# A nanobody against ENPP4, side chain by side chain

We begin with a nanobody modelled against the human enzyme ENPP4, sitting with its CDR2, its CDR3 and part of its framework against the surface. Every structure and every verdict on binding here comes from computation, and none from experiment.

The target sequence: LPPKLLLVSFDGFRADYLKNYEFPHLQNFIKEGVLVEHVKNVFITKTFPNHYSIVTGLYEESHGIVANSMYDAVTKKHFSDSNDKDPFWWNEAVPIWVTNQLQENRSSAAAMWPGTDVPIHDTISSYFMNYNSSVSFEERLNNITMWLNNSNPPVTFATLYWEEPDASGHKYGPEDKENMSRVLKKIDDLIGDLVQRLKMLGLWENLNVIITSDHGMTQCSQDRLINLDSCIDHSYYTLIDLSPVAAILPKINRTEVYNKLKNCSPHMNVYLKEDIPNRFYYQHNDRIQPIILVADEGWTIVLNESSQKLGDHGYDNSLPSMHPFLAAHGPAFHKGYKHSTINIVDIYPMMCHILGLKPHPNNGTFGHTKCLLVDQWCI

The starting nanobody: EVQLVESGGGLVQPGGSLRLSCAASGFTFDDSAMSWVRQAPGKGLEWVADIYQDGSEKYYVDSVKGRFTISRDNAKKSLYLQMNSLRAEDTAVYYCAKESYRILTGYSFDYRGQGTLVTVSS

Predicted complex (target, then binder):
Amino acid sequence: LPPKLLLVSFDGFRADYLKNYEFPHLQNFIKEGVLVEHVKNVFITKTFPNHYSIVTGLYEESHGIVANSMYDAVTKKHFSDSNDKDPFWWNEAVPIWVTNQLQENRSSAAAMWPGTDVPIHDTISSYFMNYNSSVSFEERLNNITMWLNNSNPPVTFATLYWEEPDASGHKYGPEDKENMSRVLKKIDDLIGDLVQRLKMLGLWENLNVIITSDHGMTQCSQDRLINLDSCIDHSYYTLIDLSPVAAILPKINRTEVYNKLKNCSPHMNVYLKEDIPNRFYYQHNDRIQPIILVADEGWTIVLNESSQKLGDHGYDNSLPSMHPFLAAHGPAFHKGYKHSTINIVDIYPMMCHILGLKPHPNNGTFGHTKCLLVDQWCI
Amino acid sequence: EVQLVESGGGLVQPGGSLRLSCAASGFTFDDSAMSWVRQAPGKGLEWVADIYQDGSEKYYVDSVKGRFTISRDNAKKSLYLQMNSLRAEDTAVYYCAKESYRILTGYSFDYRGQGTLVTVSS
Repeated sequence: LPPKLLLVSFDGFRADYLKNYEFPHLQNFIKEGVLVEHVKNVFITKTFPNHYSIVTGLYEESHGIVANSMYDAVTKKHFSDSNDKDPFWWNEAVPIWVTNQLQENRSSAAAMWPGTDVPIHDTISSYFMNYNSSVSFEERLNNITMWLNNSNPPVTFATLYWEEPDASGHKYGPEDKENMSRVLKKIDDLIGDLVQRLKMLGLWENLNVIITSDHGMTQCSQDRLINLDSCIDHSYYTLIDLSPVAAILPKINRTEVYNKLKNCSPHMNVYLKEDIPNRFYYQHNDRIQPIILVADEGWTIVLNESSQKLGDHGYDNSLPSMHPFLAAHGPAFHKGYKHSTINIVDIYPMMCHILGLKPHPNNGTFGHTKCLLVDQWCI
Repeated sequence: EVQLVESGGGLVQPGGSLRLSCAASGFTFDDSAMSWVRQAPGKGLEWVADIYQDGSEKYYVDSVKGRFTISRDNAKKSLYLQMNSLRAEDTAVYYCAKESYRILTGYSFDYRGQGTLVTVSS
């Protein structure tokens, strides 16, 4: 029988929440499985790029989902809430659920994972939910478990996405212990419900489960604002994305726009596209704009009037506050093993190995995750 | 069309109390989490409190915890903020807001009213 894998994401789950808050259910999950304490995600540290990096093993410049807001100058297309379903945006890579369901006698299922309601390379997940944030975790879980238990051909790869703690992290900030404690307790209860449901349906012993996230969260403040309108007239550029990584499409000479921006704030780095640090792997795609602005951690780039979040993400991926964790349990994984760090792109080749799939060319390193797996020599 | 109409602001001395109200229409009120946000003179918008669709959970920014209480009446499609022990730094225009979370744009306040001014001054 083919191995089965459930990949779960809790959006915005910062790695050090595990140390700073109580998670009895998640800790039991980890105790009987594996933990990776820090996952180094891809720059920019935003939701759609990192979810697609998990399932493709590619840096953002290679898979083409380079931000949550994008512009393609060749086609004049904008990526936004109203236009995120156009396959054009997603077709620069092949996500694992497509590869999986094209195998003989296999299907894939998805409950809200970014991209799973889009036909990518003319293939959409065999079972999926159209994205709707109003759908409860319980309903998402009911659909996923129904599909894992009752589908023909069998569902061998499933994804499940939940918006918390990202939504609350933005609203309250990660330093608000009281509010975040209540939010994170609810998430731990959801993990408990997940494990209990899998046990009750007889799925638990033979299903591999990965619980991870796309990024962390850092504290913001009304005292840490960078007012872009005070540095440059908005008529000189088109704003593709604002904070904490602004994407600037000049309307006049690029050098002139750069010169107006470069001394705007000591708390912001201004990069011409060719000068973006190589360690970001964020340069070689037409969707990356000619100028980007990267705010320092905890700083917010704003226009003259805008509402302020108390937490945000998208910053430099070397920052520990931007890093999620990964936990896993199932027949493929050791029990009680802890590992310090992997790259988020390493998850894809590991999942391909677990599922017996040939990975597409990618940026992951299988060797980084070998020690998590029972069938591999660790050393 | 979504409409949010705030009332109950005014001038009050430090240590005093006010109760703000918000009448909502044009959407399914009991399907939406709701917030109070405020804007002090010369400052950006600051989230103050929010409340779940069914009133089961309430959250507050640190500066108002223990002093403010958010509540809602889903039958009357109304949101309330009871403000006690008011301080000069609470002076702001207070807005009722409908929350939204969108996967691409994240947490935002989709709609807000015209606001009601609260002035705390001796």

Numbering runs sequentially along each chain, without an antibody scheme, and residues are the nanobody's unless I assign them to the target.

Picture three neighbouring patches. In the middle, target Lys171 forms salt bridges with our Asp50 and Glu99, while Tyr107 rests against it. To one side, Glu57 and Tyr59 of CDR2 meet a target helix carrying Arg182, Val183 and Lys186. To the other, Ile103 and Leu104 of CDR3 reach toward the target's aromatic Phe48, Phe79, Tyr131 and Tyr161.

Each step edits the best design so far, which I call the parent sequence, and is judged against it.

## CDR2 and the target helix

Our first step pairs Tyr52Trp with Arg102Asp, and it ranks better. Tyr52 only grazes target Lys186, whereas the larger tryptophan lies against it and hydrogen-bonds to target Tyr172. In CDR3, position 102 leaves target Asp81 for a hydrogen bond with target Ser82. Either edit could be responsible, and both are carried forward.

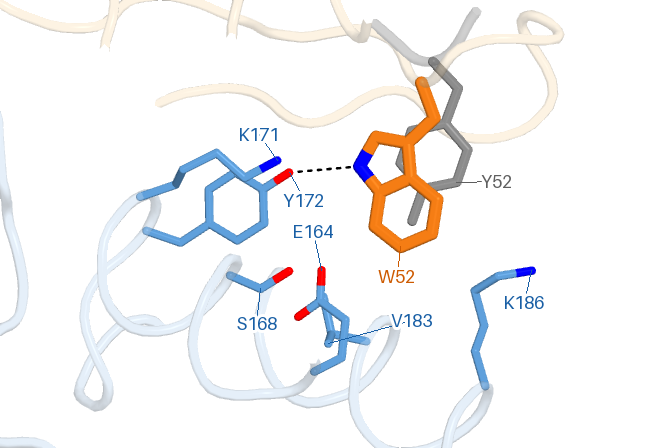
Tyr52Trp near target Tyr172 and Lys186, with the old side chain in gray, the new one in orange and target residues in blue. Each close-up shows one of several predicted models, with close polar atoms joined by dashes; a bond that most other predictions lack is treated as absent in the text.

Next come Ser32Tyr, Trp52Lys and Asp102Asn, and predicted binding is reduced. Lys52 keeps none of the tryptophan's contacts, and a positive charge may be unwelcome near target Lys186. The salt bridge from Glu57 to target Arg182 also goes. Asn102 hydrogen-bonds to target Asp81, while position 32, in CDR1, stays out of contact. We keep the parent sequence.

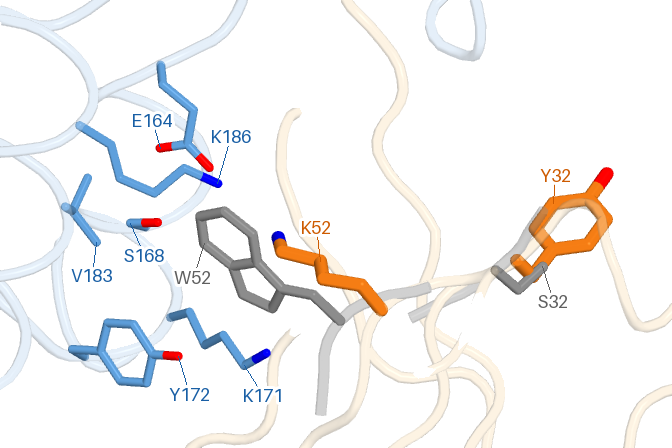
Trp52Lys and Ser32Tyr, with target Tyr172, Val183 and Lys186.

With Ser32Tyr, Trp52Tyr and Ser108Glu, the design ranks far worse and is dropped. None of the new side chains holds the target steadily, so the tryptophan's contacts go unreplaced, and Glu57 loosens on the helix. The contacts do not explain why the fall is so large.

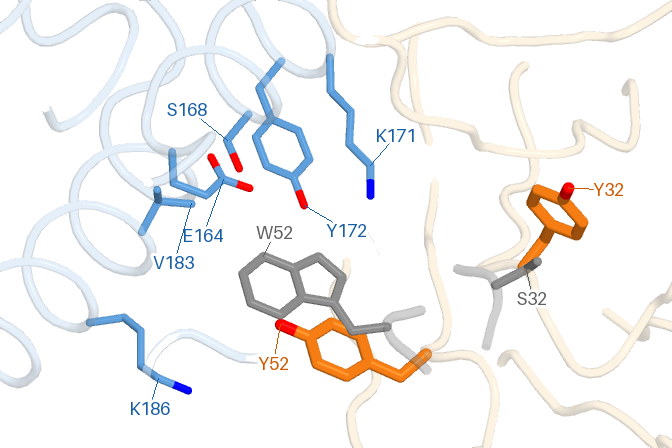
Trp52Tyr and Ser32Tyr, with target Lys171, Tyr172 and Lys186.

Combining Ser32Tyr and Trp52Tyr with Asp102Asn is predicted to be deleterious. Asn102 engages target Asp81 in place of target Ser82, but Tyr52 again finds no lasting partner, and Glu57 stops leaning on target Lys186. Suspicion falls on the loss of tryptophan, though that edit is not isolated. The parent sequence stands.

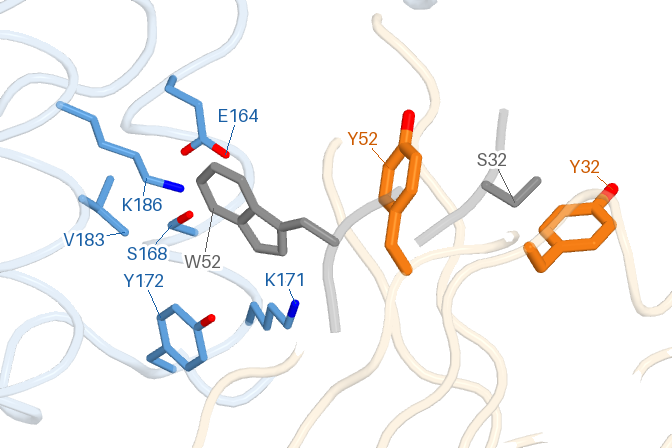
Trp52Tyr and Ser32Tyr, shown with target Tyr172, Val183 and Lys186.

## Around target Lys171

Now take Trp52Tyr with Tyr107Trp: predicted binding is essentially unchanged. In CDR3, Trp107 keeps the contacts with target His170 and Lys171 and spreads onto target Ala167, Gln308 and Lys309. Tyr52, meanwhile, just brushes target Lys186. A gain at one site may offset a loss at the other. Neither edit is kept.

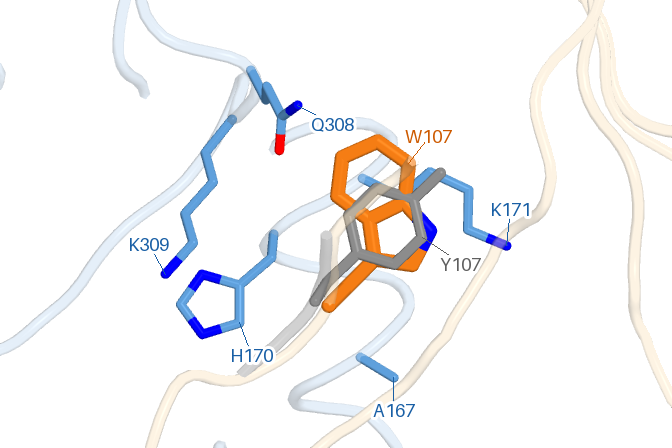
Tyr107Trp among target Ala167, His170, Lys171, Gln308 and Lys309.

The following step makes Ser32Tyr, Asp102Asn, Tyr107Phe and Tyr111His, and predicted binding is improved. Phe107 stays on target Lys171 but leaves target His170, and Asp50 and Glu99 now press against that lysine as well as pairing with its charge. Asn102 hydrogen-bonds to target Asp81, plausibly an easier neighbour for an amide than for an acid. Tyr32 and His111 have no stable contact.

All four edits enter the parent sequence. Notice that two of them have already appeared in poorer designs that lack Trp52: a result belongs to the whole combination.

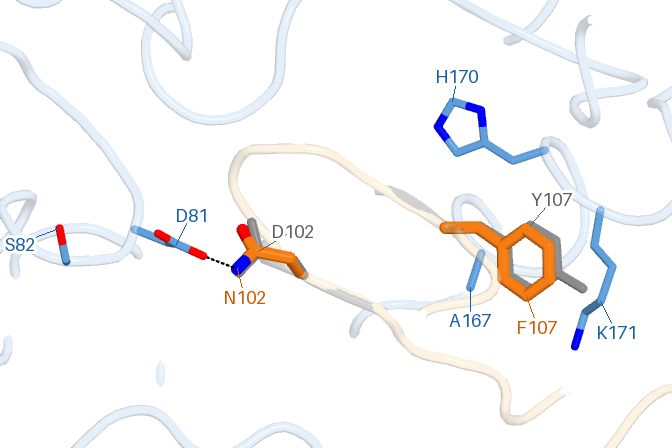
Tyr107Phe and Asp102Asn, with target Asp81, Ser82, His170 and Lys171.

In CDR1, Asp30Ser with Ala33Tyr is predicted to be neutral. Position 30 has no partner before or after, and Tyr33 scarcely reaches target Lys171. Phe107 gains some packing while Trp52 loses its hydrogen bond. This loop seems peripheral, and we leave both edits behind.

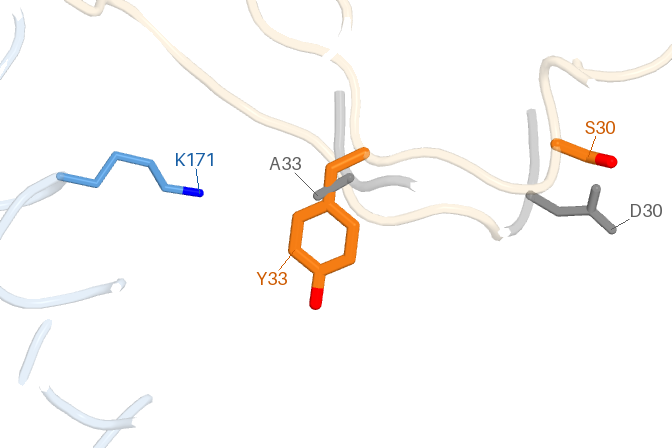
Ala33Tyr and Asp30Ser, with target Lys171.

What about Asp50Trp and Tyr59Leu, both in CDR2? They rank far worse. In the parent sequence, Asp50 pairs with target Lys171 and hydrogen-bonds to target Tyr172, while Tyr59 lies across target Tyr172, Asn179, Arg182 and Val183. The edited nanobody cannot be placed reliably, so we have no new contacts to read. Exchanging a small, paired acid for a bulky ring while removing a broad aromatic surface probably spoils the fit. We discard both.

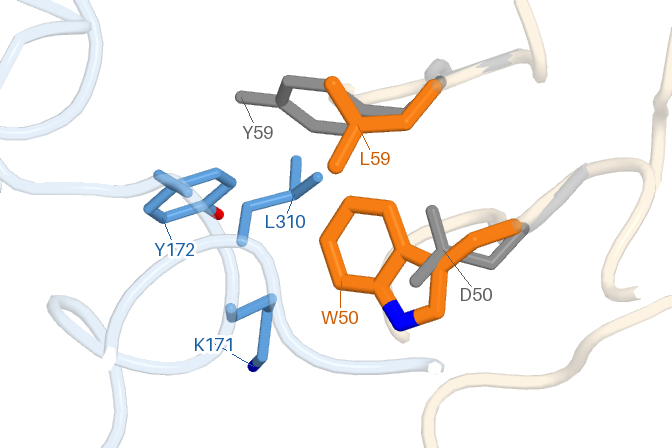
Tyr59Leu and Asp50Trp, with the old binder laid onto the new pose beside target Lys171, Tyr172 and Leu310.

## The CDR3 tip and the aromatic patch

Leu104Ser and Phe109Asn together are predicted to be strongly deleterious. Ser104 preserves the backbone hydrogen bond to target Asn68 but lacks leucine's reach to target Phe79, Ser80 and Asp84. Asn109 replaces ring packing against target Gln308 with a hydrogen bond. Both edits shrink a hydrophobic side chain to a polar one, so lost packing is a likely cause. Neither is retained.

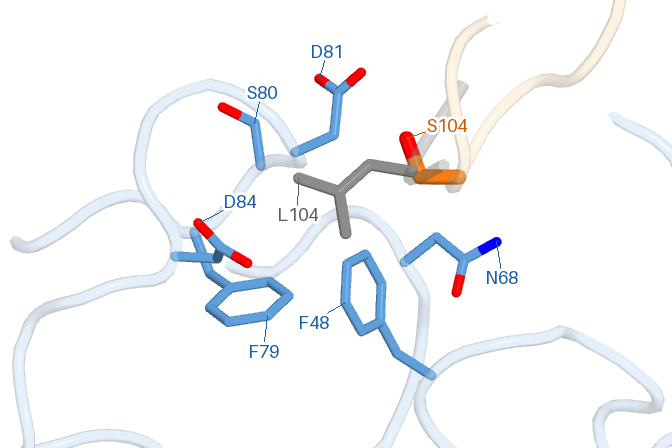
Leu104Ser among target Phe48, Asn68, Phe79, Ser80, Asp81 and Asp84.

Ile103Tyr with Leu104Lys ranks better. Tyr103 keeps isoleucine's contacts with target Phe48, Tyr131 and Tyr161 and adds target Pro114. It also gains a hydrogen bond to target Lys85 and a backbone hydrogen bond to target Tyr131.

Lys104 retains most of leucine's packing and forms a salt bridge with target Asp81. A long hydrocarbon stem ending in a positive charge seems well matched to a site with both rings and acids. The two edits share the credit and join the parent sequence.

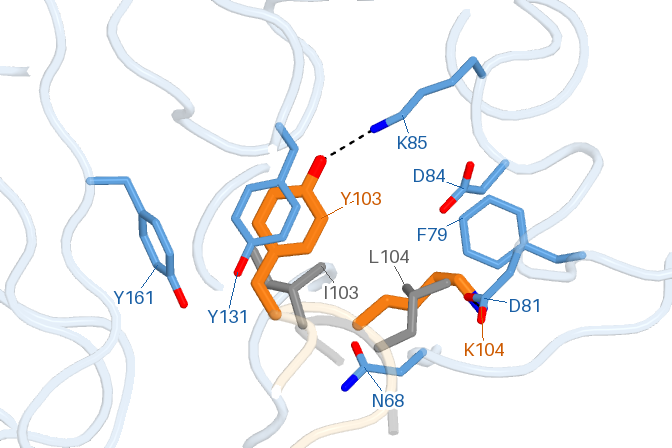
Leu104Lys and Ile103Tyr, with target Phe79, Asp81, Asp84, Lys85 and Tyr131.

When we make Tyr103Trp and Phe107Tyr, predicted binding is about the same. Trp103 gives up tyrosine's hydrogen bonds but reaches target Trp113. Tyr107 holds target Lys171 and lets go of target His170. Elsewhere, Lys104 gains a salt bridge to target Asp84, while Trp52 loses contacts. The changes may cancel, and the parent sequence stays.

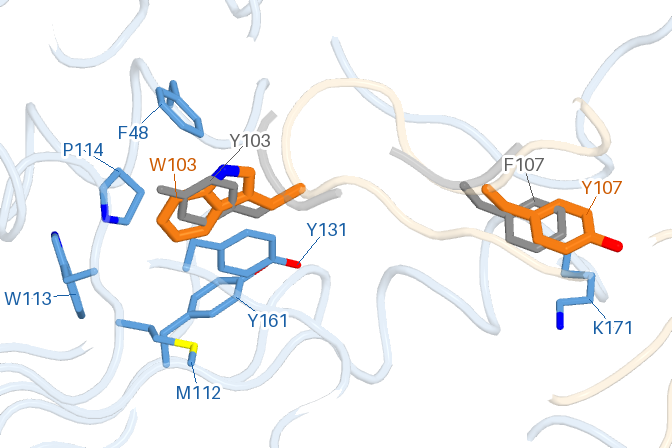
Tyr103Trp and Phe107Tyr, with target Phe48, Trp113, Tyr131 and Lys171.

Asp54Ser, Lys104Gln and Thr105Arg are, as a set, predicted to be neutral. Gln104 is long enough to keep the packing, and it hydrogen-bonds to the target backbone at Asn68 and Ser80. Arg105 takes over the salt bridge with target Asp81, which suggests that the charge can come from a neighbouring position. Position 54, in CDR2, makes no lasting contact either way. The set is not adopted.

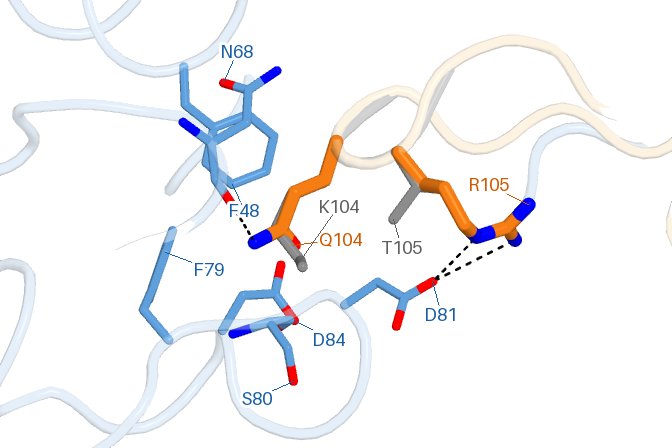
Lys104Gln and Thr105Arg near target Asn68, Ser80, Asp81 and Asp84.

## From the base of CDR3 to its tip

Here is a single edit, Glu99Ser, and it ranks worse. Glutamate forms a salt bridge with target Lys171, which the short, uncharged serine hardly touches. Asp50 and Trp52 also lose contacts with target Tyr172. Because the edit stands alone, we can assign the cost to this position, most plausibly to the missing charge pair. Glu99 remains.

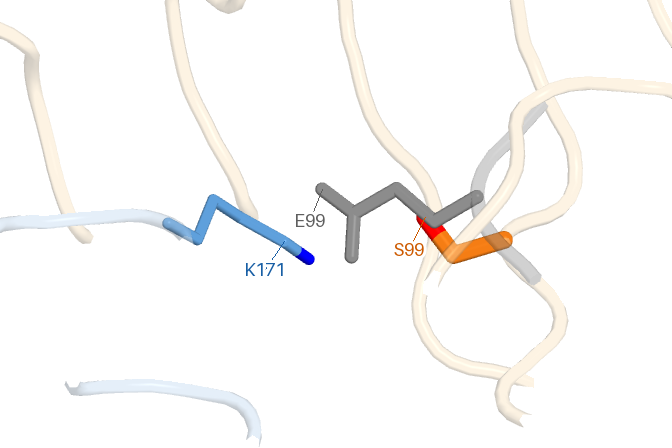
Glu99Ser beside target Lys171.

Pair Asp54Ser with Tyr103Trp, and predicted binding is improved. Trp103 sheds tyrosine's hydrogen bonds, keeps its packing and extends onto target Met112 and Trp113. Lys104 loses some packing but now forms salt bridges with target Asp81 and Asp84. Ser54 has no steady partner.

Fuller coverage of the hydrophobic patch is an appealing explanation. However, Trp103 alongside Phe107Tyr is predicted to be neutral, so any benefit appears to depend on context, and Ser54 may contribute. Both edits go forward.

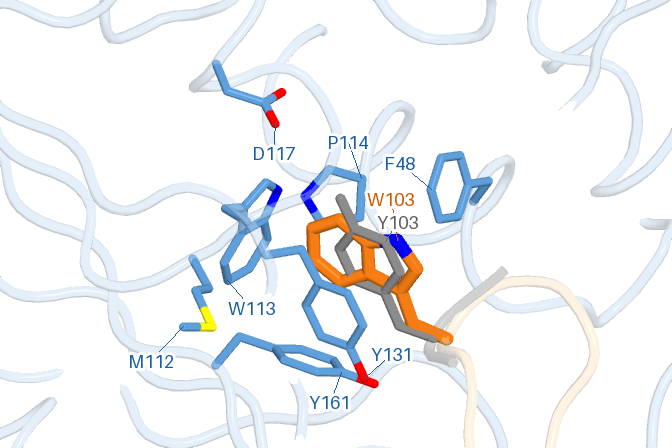
Tyr103Trp among target Phe48, Met112, Trp113, Pro114, Tyr131 and Tyr161.

For Ser54Asp, Trp103Tyr and Thr105Arg, predicted binding is reduced. Tyr103 recovers its hydrogen bond to target Lys85 but withdraws from target Met112 and Trp113. Arg105 pairs with target Asp81, and Asp54 has no stable contact. The added polar interactions apparently fail to make up for what is lost, so we keep the parent sequence.

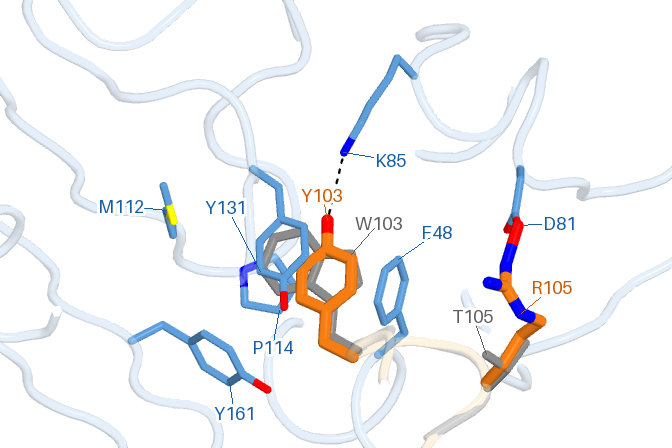
Trp103Tyr and Thr105Arg, with target Asp81, Lys85, Met112 and Tyr131.

## The outer edge of CDR2

Gln53Tyr with Ser54Asp is predicted to be deleterious. Neither position holds the target before or after, although neighbouring Trp52 loses its hydrogen bond to target Tyr172. An indirect effect on the loop is possible, but the contacts do not settle it. Both edits are set aside.

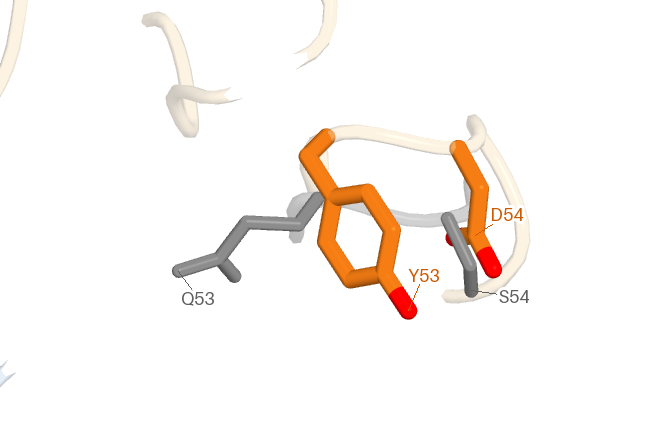
Gln53Tyr and Ser54Asp, with no target residue close enough to be drawn.

## The whole interface

The best design overall comes from the step that pairs Asp54Ser with Tyr103Trp. It ranks far better than the start, and its interface is predicted with confidence. Relative to the start, it carries Ser32Tyr, Tyr52Trp, Asp54Ser, Arg102Asn, Ile103Trp, Leu104Lys, Tyr107Phe and Tyr111His.

Its sequence: EVQLVESGGGLVQPGGSLRLSCAASGFTFDDYAMSWVRQAPGKGLEWVADIWQSGSEKYYVDSVKGRFTISRDNAKKSLYLQMNSLRAEDTAVYYCAKESYNWKTGFSFDHRGQGTLVTVSS

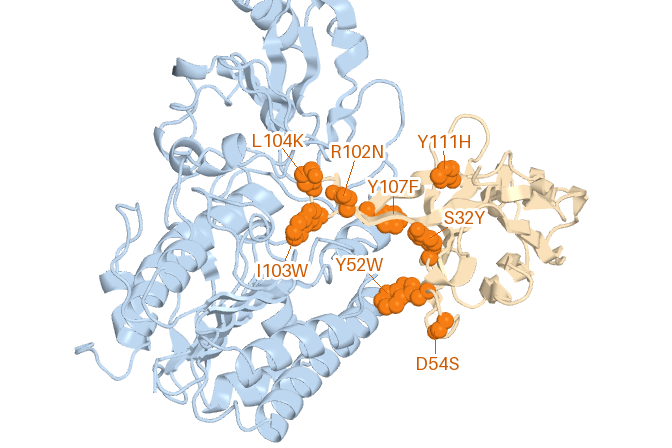
The final complex, with the target in pale blue, the binder in pale orange and side chains that differ from the start as orange spheres.

So what does this target want? At the centre, the predictions favor acids at 50 and 99 around target Lys171, with an aromatic ring at 107 alongside. Along the target helix, they favor tryptophan at 52, supported by the original Glu57 and Tyr59. At the CDR3 tip, they favor a large aromatic at 103 and a long side chain at 104, with a positive charge within reach of target Asp81.

They disfavor serine at 99, and combinations that put lysine at 52, replace Asp50 and Tyr59 with tryptophan and leucine, or make 104 and 109 small and polar. CDR1 shows little to gain, while 53 and 54 deserve care despite lacking direct contacts. Since most edits travel in groups, treat these as predicted preferences of the interface as a whole.